Target, an ABM domain-containing protein: MYYRLTRVNFDPSKYDAMLANMNSTNDQFRGISGCVSVLAIRTAEDQAIAIAQYESKEAAEAAQEQVSAILGGMAEYMTDAPLIRQGDVIWDAFA

Starting design, a 67-residue minibinder: SNYEDYDLAVLAYEAKKILEANGHDYAAVFPYVSQADMARLLRAFGRGEITPEELYEELRRLSRAGQ

Folding the sequences together gives this model.
């Protein structure tokens, strides 16, 4: 299992529009081979973290350009460059 | 700065900022261009193959064609 986390800072006044845009991309994410889960959490008034789970590092790498293109469609709502971190699962209490 | 190795979502943000700094309304064009065309143009921009003005003109042309 491999995870990619993307921190997005955004204009809070555009939150509803941003969420509508995110919801419009659901079928694209569902079509990504080896993508197990994608969700986003709101971590501050102006900040969300997208959390994507892949079967493998290779699956995440193969999906990267497409996922980044989808996320790039969110640039209108961004107030800072996205911060991307990714890695293997090193511990899972429920595995 | 060199945008060649940027993640495409980061590059989209940086391109937005550059276009806005040049007085272009990226919001009027960006949502109406296909993801494939956007990726191709952003990568060309990141490699320095097109200028910010050329990027905007292509986005504007494609956004009208996609409407």
């Amino acid at each position: 299992m491999y995870y990619r986390l993307t921190r997005v800072n955004f204009d809070p006044s555009k939150y509803d529009a941003m969420l509508a845009n995110m919801n419009s991309t659901n079928d694209q994410f569902r079509g990504i081979s080896g993508c197990v889960s994608v969700l986003a959490i709101r971590t501050a008034e102006d900040q969300a973290i997208a959390i994507a789970q892949y079967e493998s590092k290779e699956a995440a790498e193969a999906a990267q350009e497409q996922v980044s293109a989808i996320l790039g469609g969110m640039a209108e709502y961004m107030t800072d460059a996205p911060l991307i971190r990714q890695g293997d699962v090193i511990w899972d209490a429920f595995a | 700065s060199n945008y060649e190795d940027y993640d495409l979502a980061v590059l989209a943000y940086e391109a937005k900022k550059i276009l806005e700094a040049n007085g272009h309304d990226y919001a009027a064009v960006f949502p109406y261009v296909s993801q494939a065309d956007m990726a191709r143009l952003l990568r060309a921009f990141g490699r320095g193959e097109i200028t910010p003005e050329e990027l905007y003109e292509e986005l504007r042309r494609l956004s009208r064609a996609g409407q």

The site centered on the target's helical stretch from Gln64 to Glu76, the following loop from Met78 to Pro82, and the adjacent strands. The binder's first helix laid Leu8, Ala9, Val10, Ala12, Tyr13 and Lys16 across this surface. Asp7 reached it from the preceding loop, Phe30 from the second helix, and Gln35 and Arg43 from the third. All structures and affinity changes described here were computed rather than measured.

In round 1, D7E/A9S sharply decreased predicted affinity relative to the starting design. Binder Asp7 had hydrogen-bonded to target Ser68 and rested against Ile84, while binder Ala9 had touched target Ser68 and Leu71. The variant could not be placed reliably. Either the longer acid or a hydroxyl beside the nonpolar leucine may have been responsible.

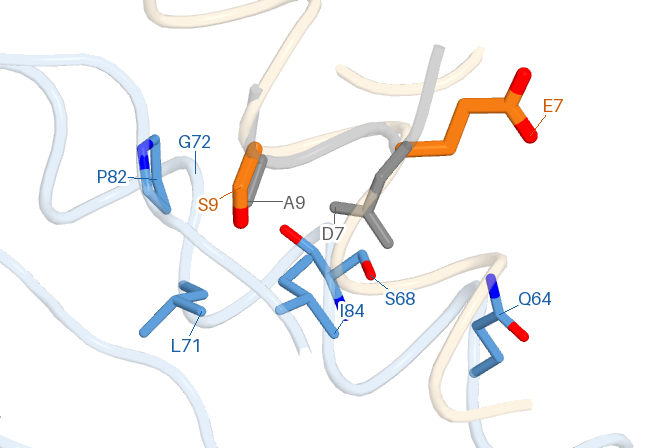
D7E/A9S laid onto the earlier pose, with old side chains in gray, new ones in orange, and target residues including Ser68, Leu71 and Ile84 in blue. Each close-up shows one of several predicted models, with close polar atoms joined by dashes; the text counts only contacts that most of the models share.

Round 2 tried L8Y/R43H, and predicted affinity decreased. Binder Leu8 had lain against target Glu65, Ser68 and Ala69, and binder Arg43 had formed a salt bridge with that same glutamate. Histidine is shorter than arginine and mostly neutral, and tyrosine is bulkier than leucine, but without a dependable pose neither explanation could be checked.

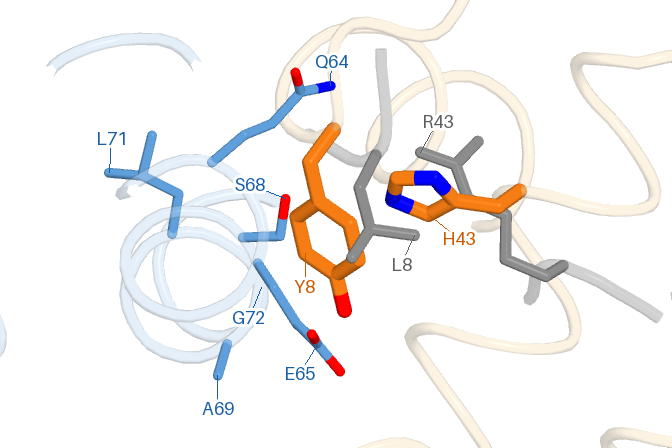
L8Y/R43H with target Glu65, Ser68 and Ala69.

Q35L/R43Y, in round 3, brought a large decrease in predicted affinity, so the starting design remained the current lead. Binder Gln35 had hydrogen-bonded to target Gln28 and touched Ile70. The new binding geometry was uncertain, although a leucine side chain cannot make that hydrogen bond and tyrosine lacks the charge to pair with target Glu65.

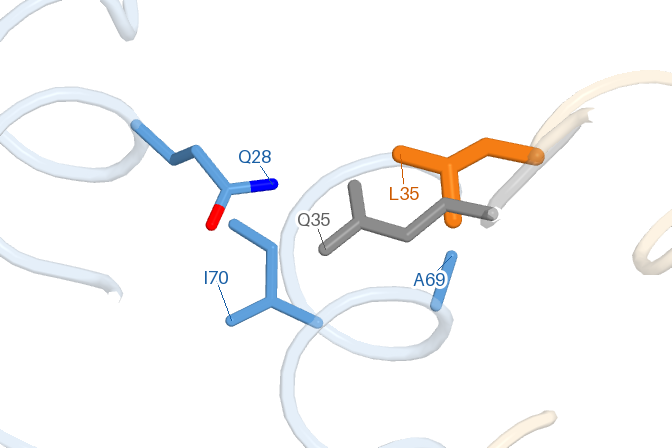
Q35L beside target Gln28, Ala69 and Ile70.

Round 4 introduced A9F/F30V, which greatly increased predicted affinity and became the current lead. Where binder Ala9 had reached only target Ser68 and Leu71, Phe9 also met Thr6, Val8, Gly72, Met74, Met78 and Pro82. The ring appeared to fill a largely nonpolar pocket between the target's helix, loop and strand, the kind of enclosure that suits an aromatic side chain. Binder Phe30 had covered target Gly72 and Gly73, whereas Val30 only grazed Glu76. Elsewhere, binder Asp7 gained a hydrogen bond to target Gln64, and binder Tyr13 settled against target Pro82. Filling the pocket was the likeliest cause, though this round did not separate the two mutations.

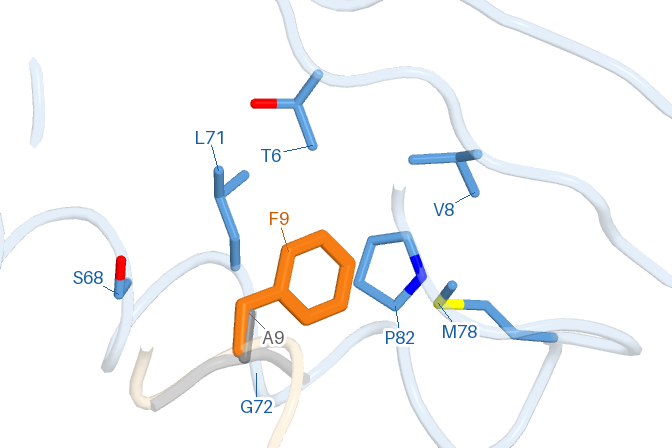
A9F among target Thr6, Val8, Leu71, Met78 and Pro82.

With D7M in round 5, predicted affinity decreased steeply. Binder Asp7 had been hydrogen-bonding to target Gln64 and Ser68, and the variant had no trustworthy pose. Methionine could in principle still lean on target Ile84, so the result suggested that polar bonding mattered more here than nonpolar surface.

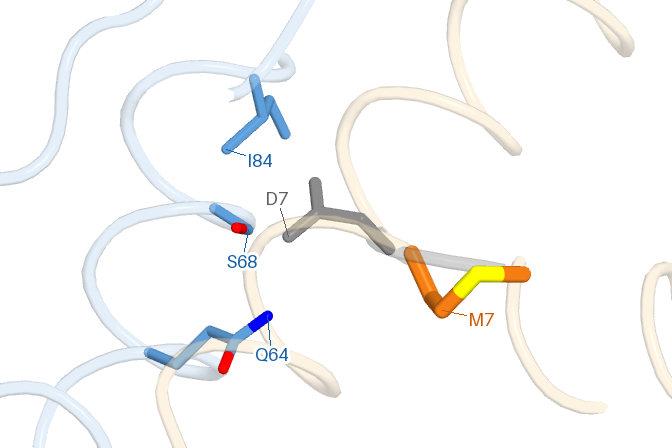
D7M laid onto the earlier pose, near target Gln64, Ser68 and Ile84.

V30S/P31R increased predicted affinity in round 6, and both mutations were carried forward. Binder Val30 and Pro31 had each only brushed target Glu76. Ser30 made no lasting contact, but Arg31 lay against the glutamate and formed a salt bridge with it, and binder Ala27 now touched it too. The new charge pair plausibly explained the gain, although removing the proline or making position 30 polar might also have helped.

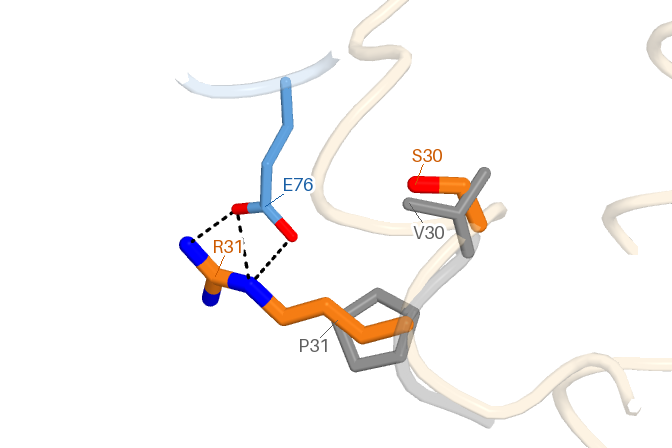
V30S/P31R with target Glu76.

Round 7 combined L8K/A12I and showed a large decrease in predicted affinity. In the current lead, binder Leu8 covered target Glu65, Ser68 and Ala69, while binder Ala12 sat just within reach of target Gly72 and Ala75. No reliable complex emerged. Lysine may have packed less well than leucine, or isoleucine may have been too bulky between the two helices.

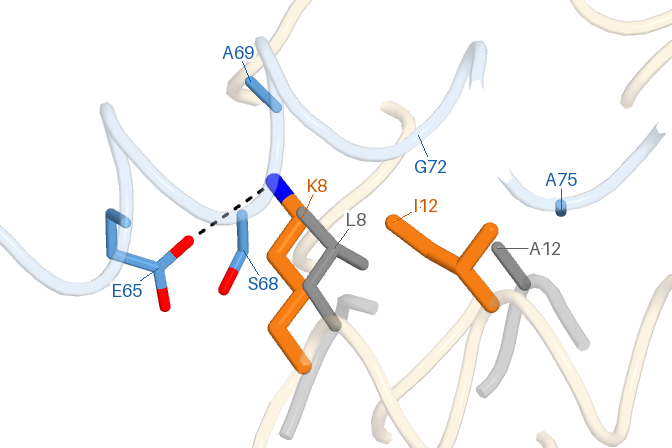
L8K/A12I along target Glu65, Ser68, Ala69, Gly72 and Ala75.

Round 8 tested D7E alone, and predicted affinity decreased markedly. Binder Glu7 scarcely reached target Ser68, giving up the aspartate's hydrogen bonds to Gln64 and Ser68 and its contact with Ile84. Binder Tyr13 also lost target Pro82. New hydrogen bonds, from the backbone of binder Leu8 and Phe9 to target Ser68 and from Tyr13 to the backbone of target Asp80, did not compensate. Since the charge was unchanged, side-chain length seemed to be what mattered.

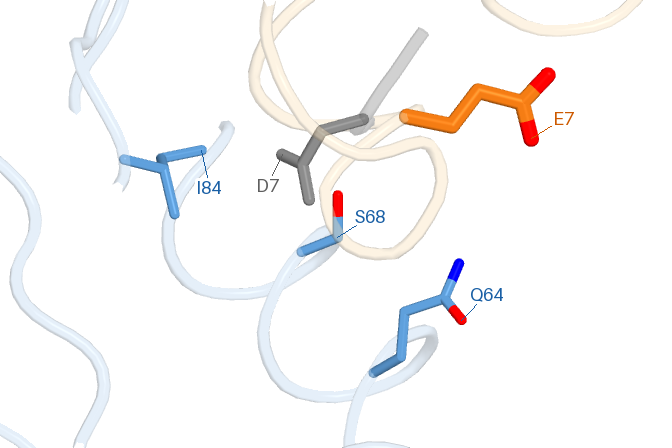
D7E near target Gln64, Ser68 and Ile84.

F9A/R43A followed in round 9 and strongly decreased predicted affinity. Binder Ala9 retained only target Leu71 from the whole pocket, and binder Ala43 had nothing in place of the salt bridge to target Glu65. The bond from binder Asp7 to target Gln64 and the contact of binder Tyr13 with target Pro82 also disappeared. Both had arrived in round 4, hinting that the ring helped seat its neighbors.

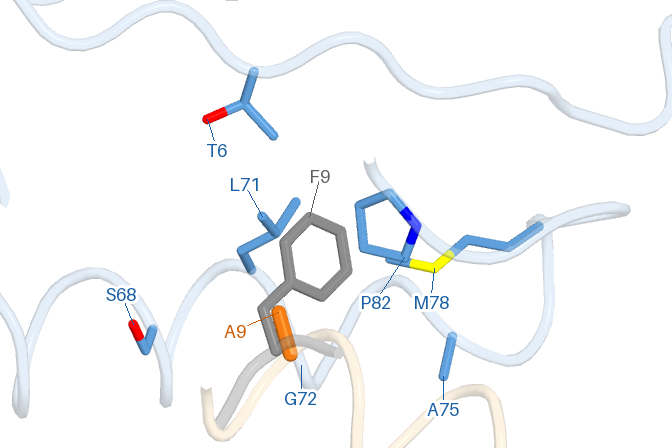
F9A among target Thr6, Leu71, Met78 and Pro82.

For A12E/R31D, in round 10, the decrease in predicted affinity was large. Binder Arg31 had paired with target Glu76, and binder Ala12 had lightly touched target Gly72 and Ala75. The variant's placement was unresolved. Aspartate would be expected to repel Glu76, and a glutamate at position 12 would bring a charge against small residues unable to balance it.

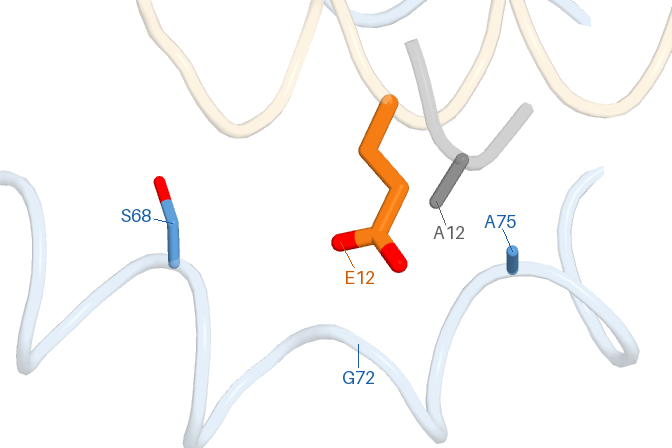
A12E facing target Ser68, Gly72 and Ala75.

Round 11 made A27D/Q35V, which decreased predicted affinity. Binder Asp27 still touched target Glu76, but now placed a like charge beside it. Binder Val35 contacted target Ala69 and Ile70 without the glutamine's hydrogen bond to Gln28. Binder Lys16 and Tyr26 both lost contact with Glu76, and Lys16 lost its bond to the backbone of target Met78, although binder Tyr13 gained one to that of Asp80. Repulsion and the missing bonds could each have contributed.

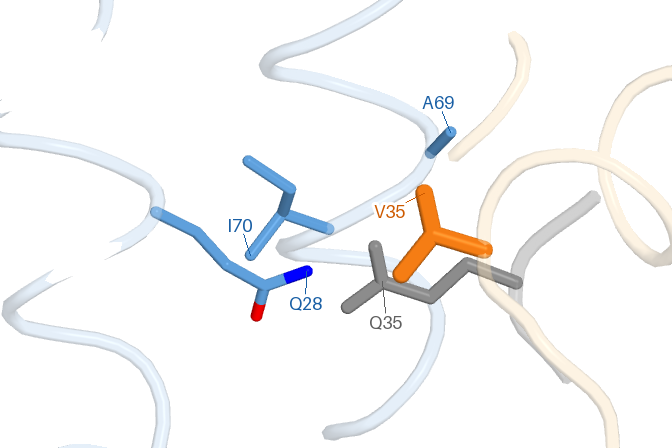
Q35V beside target Gln28, Ala69 and Ile70.

In round 12, L8E/R43E decreased predicted affinity by a wide margin. Binder Glu8 stayed on target Ser68 and Ala69 but no longer touched Glu65, and binder Glu43 lost the salt bridge without finding another stable partner. Both residues that had contacted target Glu65 now shared its charge, making repulsion a reasonable inference.

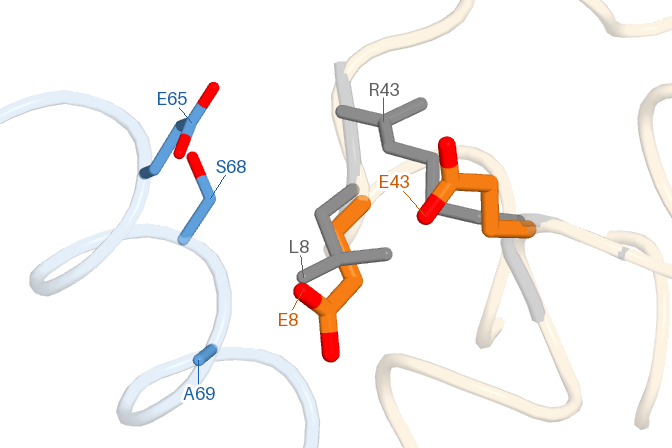
L8E/R43E with target Glu65, Ser68 and Ala69.

Round 13 tried F9Y/A27K, and predicted affinity decreased sharply. No credible pose showed what became of binder Phe9's pocket contacts or binder Ala27's contact with target Glu76. Tyrosine's hydroxyl may have been costly to bury. Lysine might seem well matched to a nearby glutamate, but its extra length could not be excluded as a cause.

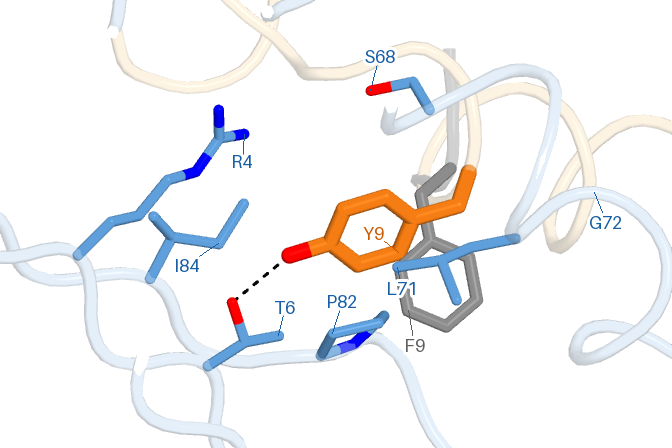
F9Y among target Arg4, Thr6, Leu71, Pro82 and Ile84.

The single mutation A12T increased predicted affinity in round 14 and joined the current lead. Binder Ala12 had only skimmed target Gly72 and Ala75, whereas Thr12 packed against Gly72. Binder Tyr13 also gained a hydrogen bond to the backbone of target Asp80. Glycine leaves a shallow hollow on a helix surface, and threonine probably added enough volume to occupy it without crowding.

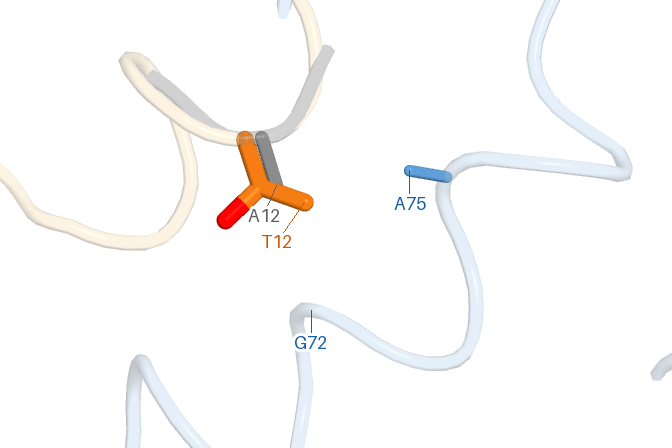
A12T facing target Gly72 and Ala75.

F9V/E14S, in round 15, produced a large decrease in predicted affinity. Binder Phe9 had filled the pocket, while binder Glu14 had made only glancing contact with target Ala81. The variant could not be positioned with confidence. The short, branched valine was the stronger suspect, since it lacks the ring's reach, but the serine was not tested separately.

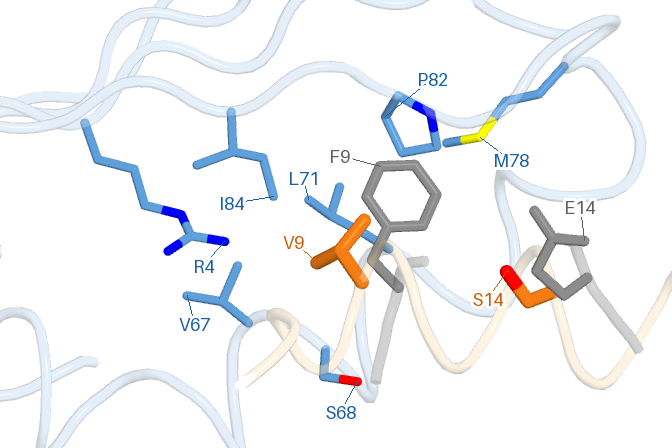
F9V/E14S with target Val67, Leu71, Met78 and Pro82.

Round 16 introduced F9M/R43N, and predicted affinity decreased greatly. Binder Met9 kept target Thr6, Ser68, Leu71, Met78 and Pro82 but missed Val8, Gly72 and Met74. Binder Asn43 offered target Glu65 a hydrogen bond instead of a salt bridge. Binder Tyr13 and Lys16 lost their respective bonds to the backbone of target Asp80 and Met78, and binder Tyr26 came away from target Glu76. A flexible chain and a neutral amide, taken together, were apparently poor substitutes for the ring and the charge.

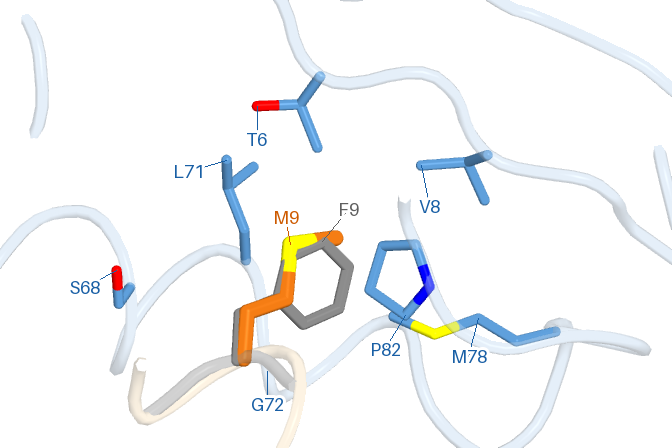
F9M among target Thr6, Val8, Leu71, Met78 and Pro82.

The best design overall came from round 14 and carried A9F/A12T/V30S/P31R. Its interface was modelled with confidence, and its predicted affinity was far above that of the starting design.

Final design: SNYEDYDLFVLTYEAKKILEANGHDYAAVSRYVSQADMARLLRAFGRGEITPEELYEELRRLSRAGQ

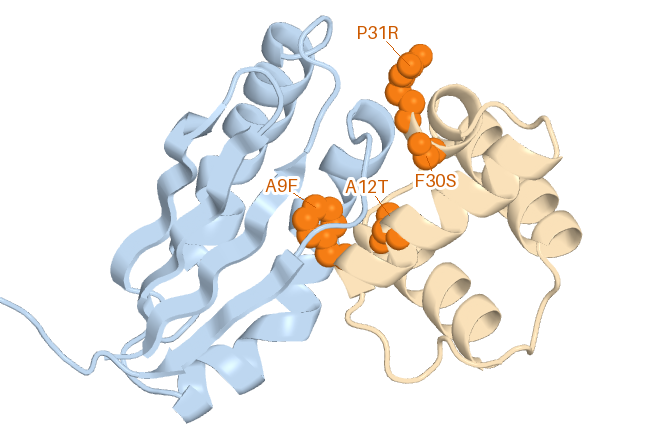
The whole final complex, with the target in pale blue, the binder in pale orange and the A9F/A12T/V30S/P31R side chains as orange spheres.

Against this target, the predictions favored a binder helix anchored by phenylalanine at position 9, in the pocket that includes target Thr6, Val8, Leu71, Met74, Met78 and Pro82. Every replacement of that ring, whether alanine, valine, methionine or tyrosine, fared much worse, though each came with a second mutation. The cleanest evidence concerned binder positions 7 and 12. The short Asp7, bonded to target Gln64 and Ser68, was strongly preferred to glutamate or methionine, and Thr12 was preferred to alanine over target Gly72. Binder Leu8 covered the target helix, while Tyr13 and Lys16 bonded to the backbone of the target loop, although those last two were never varied.

Around this core, the predictions favored complementary polar partners: binder Arg31 for target Glu76, binder Arg43 for target Glu65, and binder Gln35 for target Gln28. On the weaker evidence of paired mutations, they argued against acids at binder positions 8, 27, 31 and 43, nonpolar replacements for Gln35, and anything bulkier than threonine at position 12.